# A nanobody against D,D-heptose 1,7-bisphosphate phosphatase

The surface covered by this nanobody lay on bacterial D,D-heptose 1,7-bisphosphate phosphatase, where loops and helices presented a mixture of charged side chains, hydrophobic groups and exposed backbone. The structures and outcomes described here were all computed, and none was measured experimentally.

Target sequence: MSSISSLELKEGWTLFLDRDGVINRRIPDGYVKSPGQFEFLPGVLEAIKIFTGIFDRIIIVTNQQGIGRGLMTSKELEEVHSSMKDSILKAGGKIDAIYYCPDLRQSGSFMRKPAVGMGLKARKDFPAIRFHKSIMAGDTFSDMLFGKRLGMVNALIGAETSEIKASGEIPDYLYPDLISFARDLPVR

Starting nanobody: EVQLVESGGGLVQPGGSLRLSCAASGFIISNYNIAWFRQAPGKEREGVSGIAPLAEETYYADSVKGRFTISSDNAKNTVYLQMNSLRPEDTAVYYCARINFGAFFRDGSGPYTYWGKGTLVTVSS

Predicted structure:
Amino acid sequence: MSSISSLELKEGWTLFLDRDGVINRRIPDGYVKSPGQFEFLPGVLEAIKIFTGIFDRIIIVTNQQGIGRGLMTSKELEEVHSSMKDSILKAGGKIDAIYYCPDLRQSGSFMRKPAVGMGLKARKDFPAIRFHKSIMAGDTFSDMLFGKRLGMVNALIGAETSEIKASGEIPDYLYPDLISFARDLPVR
Amino acid sequence: EVQLVESGGGLVQPGGSLRLSCAASGFIISNYNIAWFRQAPGKEREGVSGIAPLAEETYYADSVKGRFTISSDNAKNTVYLQMNSLRPEDTAVYYCARINFGAFFRDGSGPYTYWGKGTLVTVSS
């Protein structure tokens, strides 16, 4: 893949991040339901500090069907996110907004990735967002399709899944982890 | 089957105008990012303009901003490129493509880009 450094990350660029598998370790067959269950992946706090110096906005978009399944509440999720943001702030980074969709995968919700509702809501809340000046960093097919639909640059974190390979949808960039992505960005 | 057919190219004098069309079949353009690329003889293919209908956004290479306008007609499943104030350096074969946006910066190459056959634009006195 060609280097992302060919992008001129000038003013006006927005970073969209998935949470599970990008920021925090996934729980096998489960959900992060409390701050004690939340584990940052290696290098993530340093990566977000780097992003804070590059992007005008850093926005999380996350599907959280554990709520729709009745396995956790919105209040419990918001406590997880408050604790996560506090840790990020203490490490010198920032998160400008967090959008989550509580709905079940099969609900057809416009807010659930790969549908674009959370991205459009983010632009309503932050009118300076331009999706063609945005990067979607995620680890799933839903993330890549979400970013593609909005016309973002797509960065896949981790390895191509069988679903991504079968789809023929290839990300614009592929990195083993978030810190590798952060370190490949043009320095501002 | 995904197909893109360009039309509207031709010979035009400097300062003139042309409108290119890209008729799509096998997919619905309002669900995808469509972009124009161009390739001059002996040069690398470069991104010109694109449209992301779900994002309600259009975008342009710096070299064409203010002179070119991309638009779409969803009922006709067609994307247009209005080219005004044409210069000799705009002479190229123009291609329509269905892309991921990152490909715009990489000459459009990749297995997920679907190309039209191209239409020649010549700007000469």
């Amino acid at each position: 893949m060609s280097s992302i450094s060919s992008l001129e990350l000038k003013e006006g660029w927005t970073l969209f991040l998935d949470r599970d598998g990008v920021i925090n370790r996934r729980i096998p067959d489960g959900y992060v339901k409390s701050p004690g269950q939340f584990e940052f992946l290696p290098g993530v706090l340093e990566a977000i500090k780097i992003f804070t110096g590059i992007f005008d906005r850093i926005i999380i978009v996350t599907n959280q069907q554990g709520i729709g399944r009745g396995l956790m509440t919105s209040k419990e999720l918001e406590e997880v996110h408050s604790s996560m943001k506090d840790s990020i702030l203490k490490a010198g980074g920032k998160i400008d907004a967090i959008y989550y969709c509580p709905d079940l995968r099969q609900s057809g919700s416009f807010m659930r990735k790969p549908a674009v509702g959370m991205g459009l809501k983010a632009r309503k809340d932050f009118p300076a967002i331009r999706f063609h000046k945005s990067i979607m960093a995620g680890d799933t097919f839903s993330d890549m399709l979400f970013g593609k639909r909005l016309g973002m640059v797509n960065a896949l974190i981790g390895a191509e899944t069988s679903e991504i390979k079968a789809s023929g949808e290839i990300p614009d960039y592929l990195y083993p982890d978030l810190i590798s992505f952060a370190r490949d960005l043009p320095v501002r | 089957e995904v197909q893109l057919v360009e039309s509207g190219g031709g010979l035009v004098q400097p300062g003139g105008s042309l409108r290119l069309s890209c008729a799509a079949s096998g997919f619905i353009i309002s669900n995808y990012n469509i972009a124009w690329f161009r390739q001059a003889p002996g040069k690398e293919r470069e991104g010109v303009s694109g449209i992301a209908p779900l994002a309600e956004e259009t975008y342009y290479a710096d070299s064409v901003k203010g002179r070119f306008t991309i638009s779409s007609d969803n009922a006709k499943n067609t994307v247009y490129l209005q080219m005004n104030s044409l210069r000799p350096e705009d002479t190229a074969v123009y291609y329509c493509a269905r892309i991921n946006f990152g490909a715009f910066f990489r000459d459009g190459s990749g297995p997920y880009t679907y190309w039209g056959k191209g239409t020649l634009v010549t700007v000469s006195s």

Residues were numbered sequentially along each chain, without an antibody numbering scheme. Initially, the binder's CDR2 lay against target R123, R130 to H132, R149 and L150, while CDR1 touched K148. CDR3 spanned target H132, G151 to V153, I170, D172 and the N-terminal segment. Each mutant was made from the best design so far, called the reference, and compared with it.

## The R123 and D172 regions

With A55M and R106V in place, predicted binding was much weaker than for the starting reference. Binder A55 had packed against target F131 and L150, with its backbone hydrogen-bonded to R123, while binder R106 had touched target S2 and formed a salt bridge with D172. The mutant had no reliable pose. Crowding by methionine or loss of the charge pair could have been responsible.

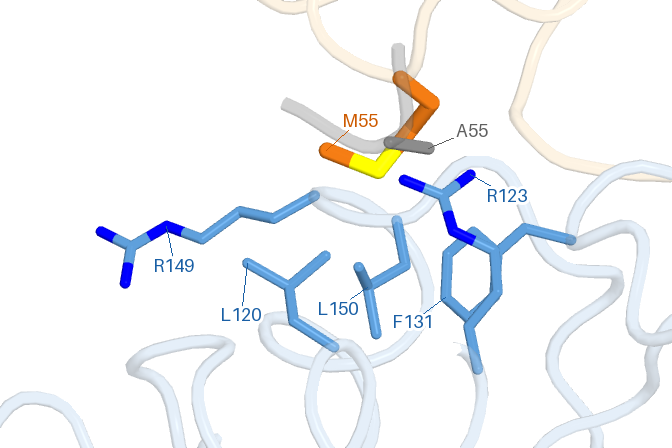
A55M is shown with target R123, F131 and L150, with the old side chain gray, the new one orange and target residues blue. The close-ups each come from a single predicted structure, whose polar contacts are dashed; the text follows the consensus of the predictions, so the two can differ.

Introduced together, E57N and N100Y were a large predicted setback. Binder E57 had formed a salt bridge with target R123, packed against R130 and F131, and hydrogen-bonded to H132 and the backbone of F131 and H132. Binder N100 had bonded to the backbone of target I170. Shorter, neutral asparagine probably could not sustain the glutamate's network, but no dependable pose emerged, and tyrosine may also have contributed.

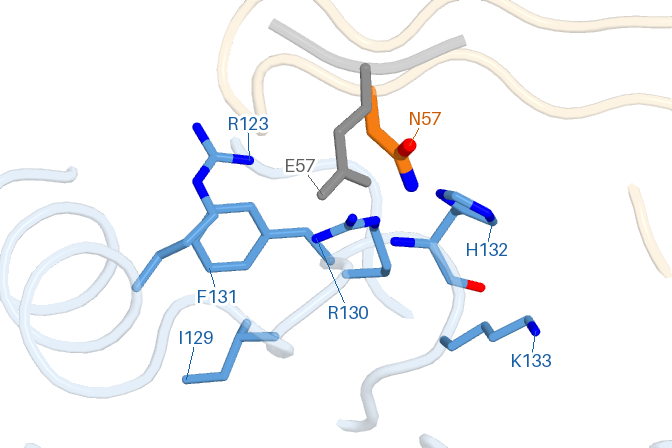
E57N is overlaid on the earlier pose, near target R123, R130, F131 and H132.

The mutant carrying N100R and R106L was expected to fall far behind the reference. It replaced the amide bonded to target I170 with a long cation and removed the arginine paired with target D172. Moving the positive charge along CDR3 in this way left no credible binding arrangement.

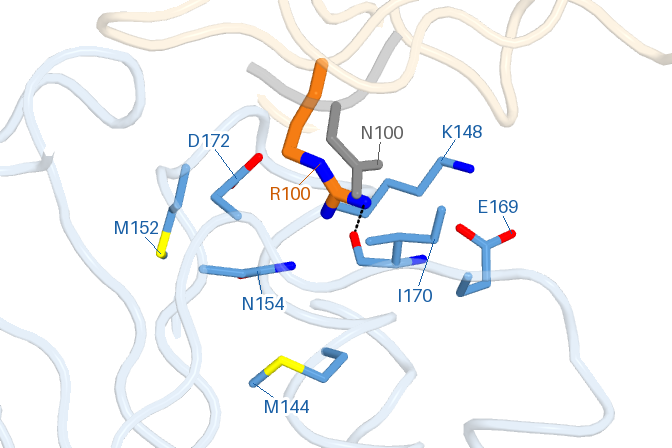
N100R is shown near target K148, E169, I170 and D172.

Adding A55F and Y59G made modelled binding much weaker. One substitution put a ring where alanine had fitted against target F131 and L150, and the other removed the ring resting on target H132. The pose was uncertain, so crowding and lost packing could not be told apart.

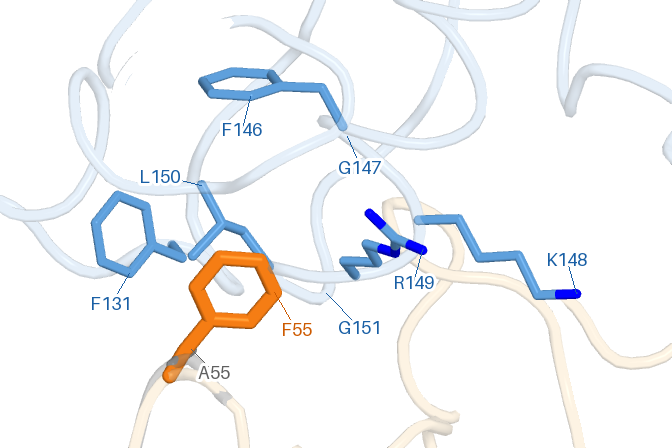
A55F is overlaid on the earlier pose, near target F131, R149 and L150.

For G102H, the predicted binding outlook was negative. The backbone of binder G102 had hydrogen-bonded to target D172, and histidine both bonded to and packed against that aspartate. However, the binder lost its N100 bond to target I170, its F105 packing on L7 and its R106 salt bridge with D172. Accommodating the side chain apparently disturbed the rest of the loop.

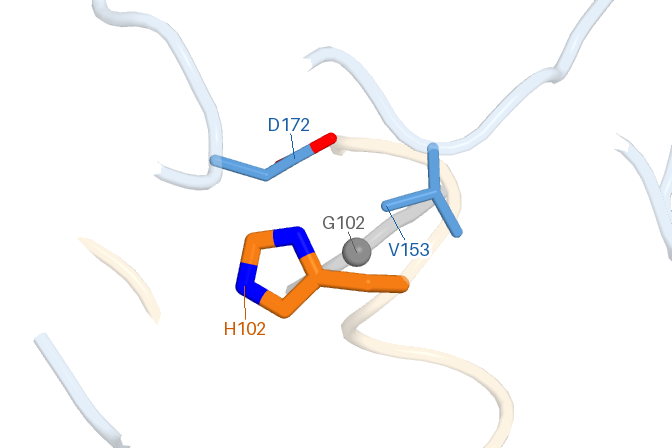
G102H is shown beside target V153 and D172.

With A55Q alone, computed binding was far weaker, and the binder could not be placed with confidence. Glutamine, like methionine and phenylalanine, was much larger than alanine. The shared result suggested that there was little spare room beside target F131 and L150, whatever the side chain's polarity.

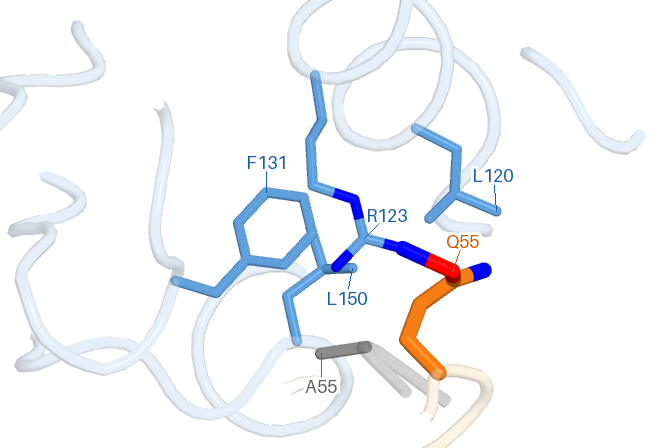
A55Q is shown among target L120, R123, F131 and L150.

The pair E57Q and R106K was a major setback for predicted binding. Glutamine kept glutamate's length but lacked the charge that paired with target R123. Lysine kept the charge facing target D172 but lacked arginine's broad hydrogen-bonding group. Conservative as both looked, together they gave no trustworthy pose.

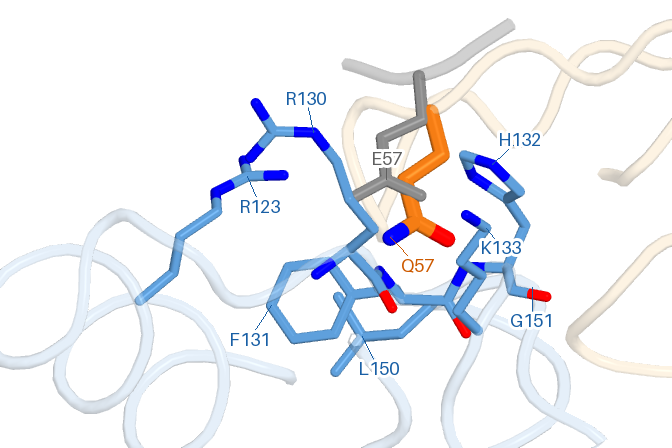
E57Q is overlaid on the earlier pose, near target R123, F131 and H132.

E57D was expected to finish far behind the reference, again without a well-defined pose. Aspartate retained the negative charge but was one methylene shorter. Taken with the amide substitutions, this suggested that engaging target R123 and the F131–H132 backbone at once required reach, and probably charge as well.

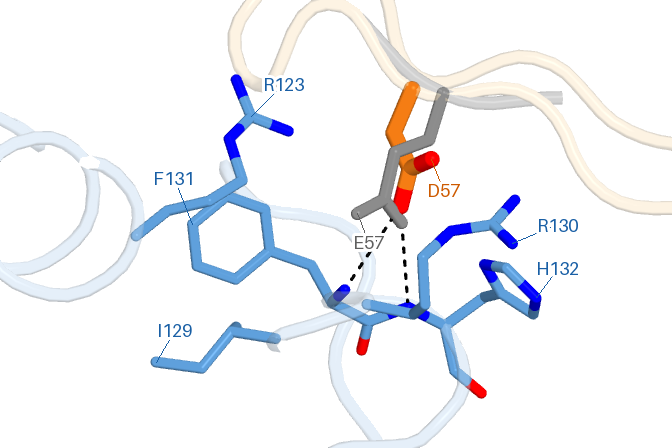
E57D is shown with target R123, R130, F131 and H132.

## The stretch from K148 to G151

Adding N33Y and Y59S weakened predicted binding sharply. Binder N33 had only grazed target G151, whereas binder Y59 had packed against target H132. No convincing complex was obtained. Tyrosine may have been too bulky at the first position, or serine too small to cover the histidine at the second.

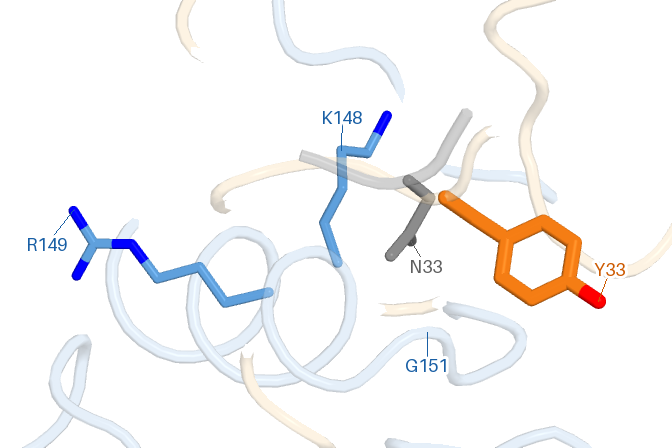
N33Y is shown beside target K148, R149 and G151.

The computed outlook for L54F was unfavorable. Leucine had packed against target R149, and phenylalanine reached V116 as well, but the pose shifted. Binder F101 gained target D172 while leaving H132 and G151, binder G102 formed a backbone bond with target M152, and binder N100 lost its bond to target I170. The displacement seemed to outweigh the extra packing.

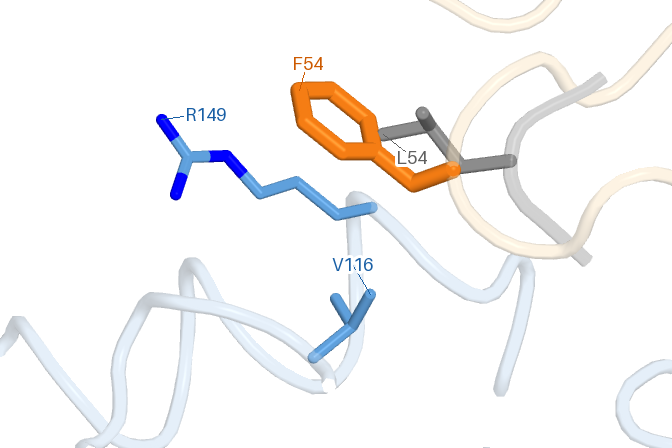
L54F is shown against target V116 and R149.

With L54W in place, modelled binding was much weaker, and no reliable pose remained. Since phenylalanine had already moved the binder, the larger indole was plausibly harder still to fit beside target R149.

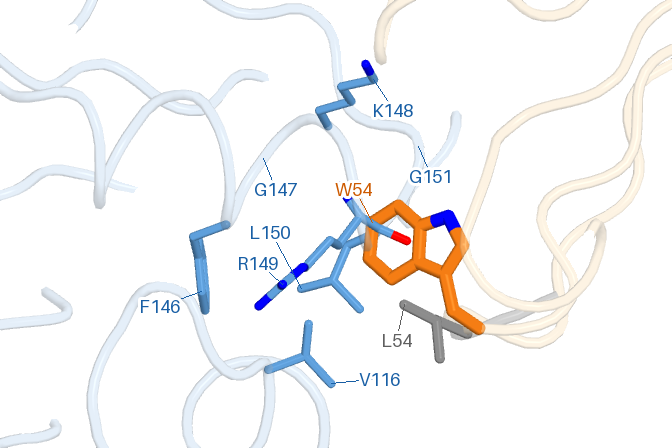
L54W is overlaid on the earlier pose, near target V116, K148 and R149.

Introduced alone, N33I was a severe predicted setback that left the binder's placement uncertain. Asparagine's faint contact with target G151 did not explain so large an effect. A small polar residue may have suited the nearby target backbone, or the binder's own loop, better than isoleucine or tyrosine.

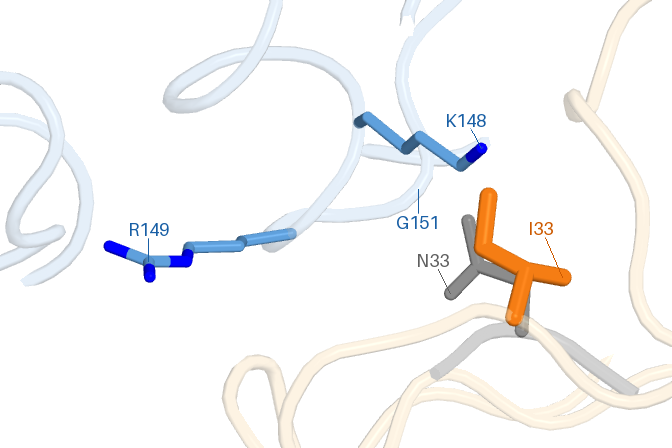
N33I is shown near target K148, R149 and G151.

A52I was expected to come out ahead of the reference. Alanine had scarcely reached target L150 and G151, whereas isoleucine packed against both and against H132, apparently filling unused space. Binder Y112 gained a hydrogen bond to the backbone of target G168, although the binder lost its A55 packing on L150 and its N100 and G102 bonds to I170 and D172. This mutant became the reference.

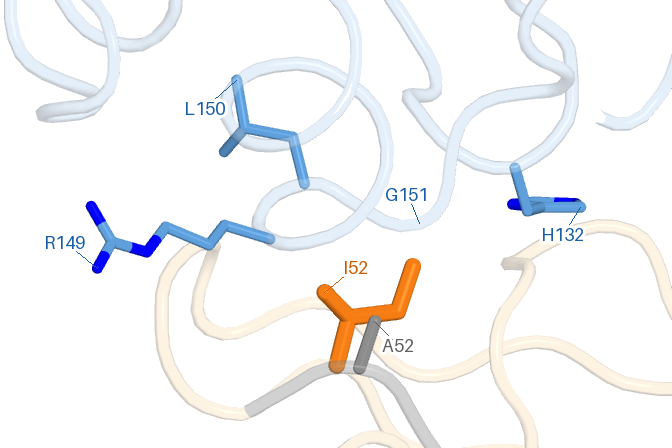
A52I is shown with target H132, R149, L150 and G151.

## The surface from H132 to D172

Adding L54I and G102Y to the new reference made predicted binding much weaker. Binder residue 54 exchanged target R149 for V116. Tyrosine packed against target D172, replacing glycine's backbone bond with G151. Binder N100 gained a bond to target D172 and E57 gained packing on H132, but I52 left H132, F105 left W13, and N33 lost a bond to the K148 backbone. As with histidine, bulk at 102 may have disturbed the loop, although L54I could have shared the blame.

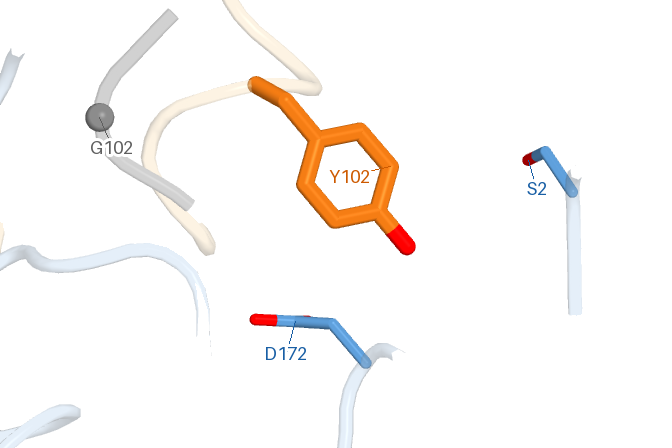
G102Y is shown near target S2 and D172, with the old binder overlaid on the new pose.

For L54M with F101G, the predicted outlook was strongly positive. Methionine kept leucine's contact with target R149 and added V116, perhaps helped by its flexible, unbranched chain. Binder F101 by then only brushed target G151, M152 and D172, so glycine sacrificed little packing and may have let CDR3 settle. Binder N33 now packed on target G151 and N100 bonded to D172, while the N33 and Y112 bonds to the target backbone disappeared. Neither substitution could be credited alone, and both entered the reference.

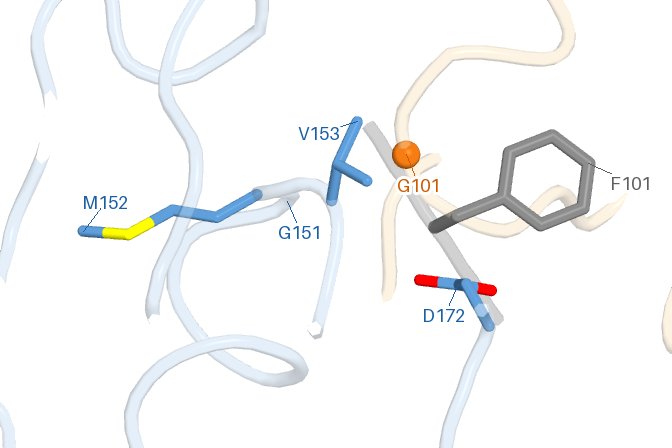
F101G is shown beside target G151, M152, V153 and D172.

With I52N and G101R in place, computed binding fell far below that of this reference. Asparagine traded isoleucine's packing for a hydrogen bond to the backbone of target R149. Arginine bonded to the backbone of target H132 and packed against H132 and G151 to V153. Binder G102 and R106 regained target D172, but N100 lost it, N33 left G151 and F105 left H132. The new polar contacts apparently did not compensate for the lost fit.

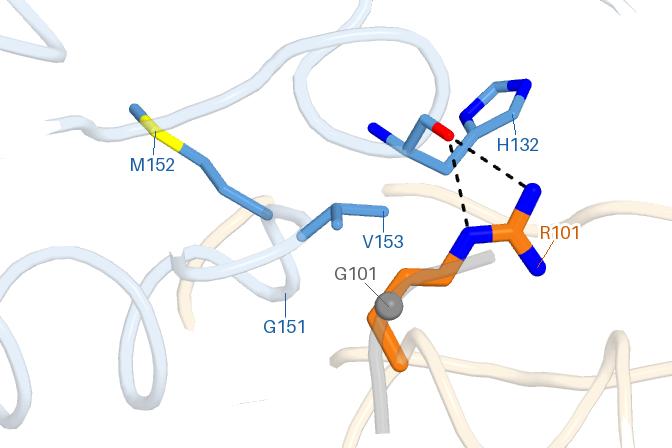
G101R is shown with target H132, G151, M152 and V153.

Introduced together, G101M and R106I were a large setback for modelled binding. Methionine packed against target V153 and D172, which glycine had hardly touched. Binder R106 had been hydrogen-bonding to target S6 and Y173, whereas isoleucine made no lasting contact. Binder Y32 and N100 also lost target K148, and N33 lost G151. Either renewed bulk at 101 or the missing arginine could have loosened the interface.

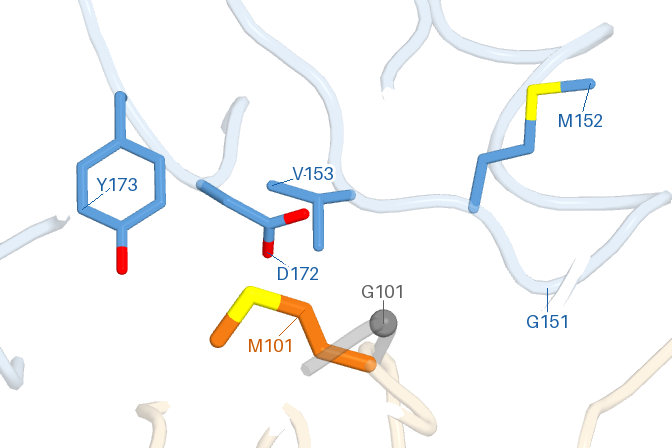
G101M is shown near target V153, D172 and Y173.

Y59W was expected to trail the reference by a wide margin. Tryptophan packed against target H132, as tyrosine had. Binder N33 exchanged packing on target G151 for a bond to the K148 backbone, F105 lost target K133, and R106 lost target Y173. The local contact did not explain the decline, though the larger ring may have nudged the binder.

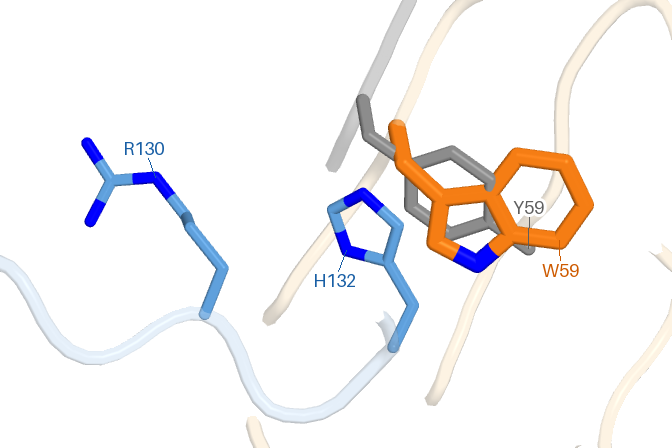
Y59W is shown beside target R130 and H132.

## The whole interface

The best design carried A52I, L54M and F101G. It had a confidently modelled interface and was predicted to bind far better than the starting nanobody.

Final nanobody: EVQLVESGGGLVQPGGSLRLSCAASGFIISNYNIAWFRQAPGKEREGVSGIIPMAEETYYADSVKGRFTISSDNAKNTVYLQMNSLRPEDTAVYYCARINGGAFFRDGSGPYTYWGKGTLVTVSS

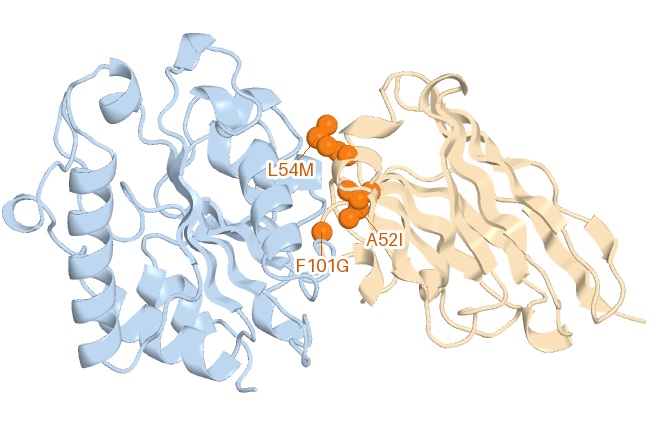
The final complex is shown with the target pale blue, the binder pale orange and the side chains that differ from the start as orange spheres.

In CDR2, the predictions favored glutamate at 57 to span target R123 and the F131–H132 backbone, a small alanine at 55, and tyrosine at 59 against target H132. They favored hydrophobic isoleucine at 52, against target H132, L150 and G151. Flexible methionine at 54, against target V116 and R149, was favored in combination with glycine at 101.

Elsewhere, the preferred design kept Y32 on target K148, N33 on G151 and Y112 on G168 and E169. Its F105 packed against target L7, W13, H132 and K133. Hydrogen bonds ran from binder N100 to target K148, E169 and D172, and from binder R106 to target S6 and Y173, although neither position was changed in isolation.

The predictions argued against shortening or neutralizing E57, enlarging A55 or G102, and placing rings at 54, tryptophan at 59 or bulky hydrophobic residues at 33. They favored side chains that filled available space while letting the neighboring loops keep their hold on the target.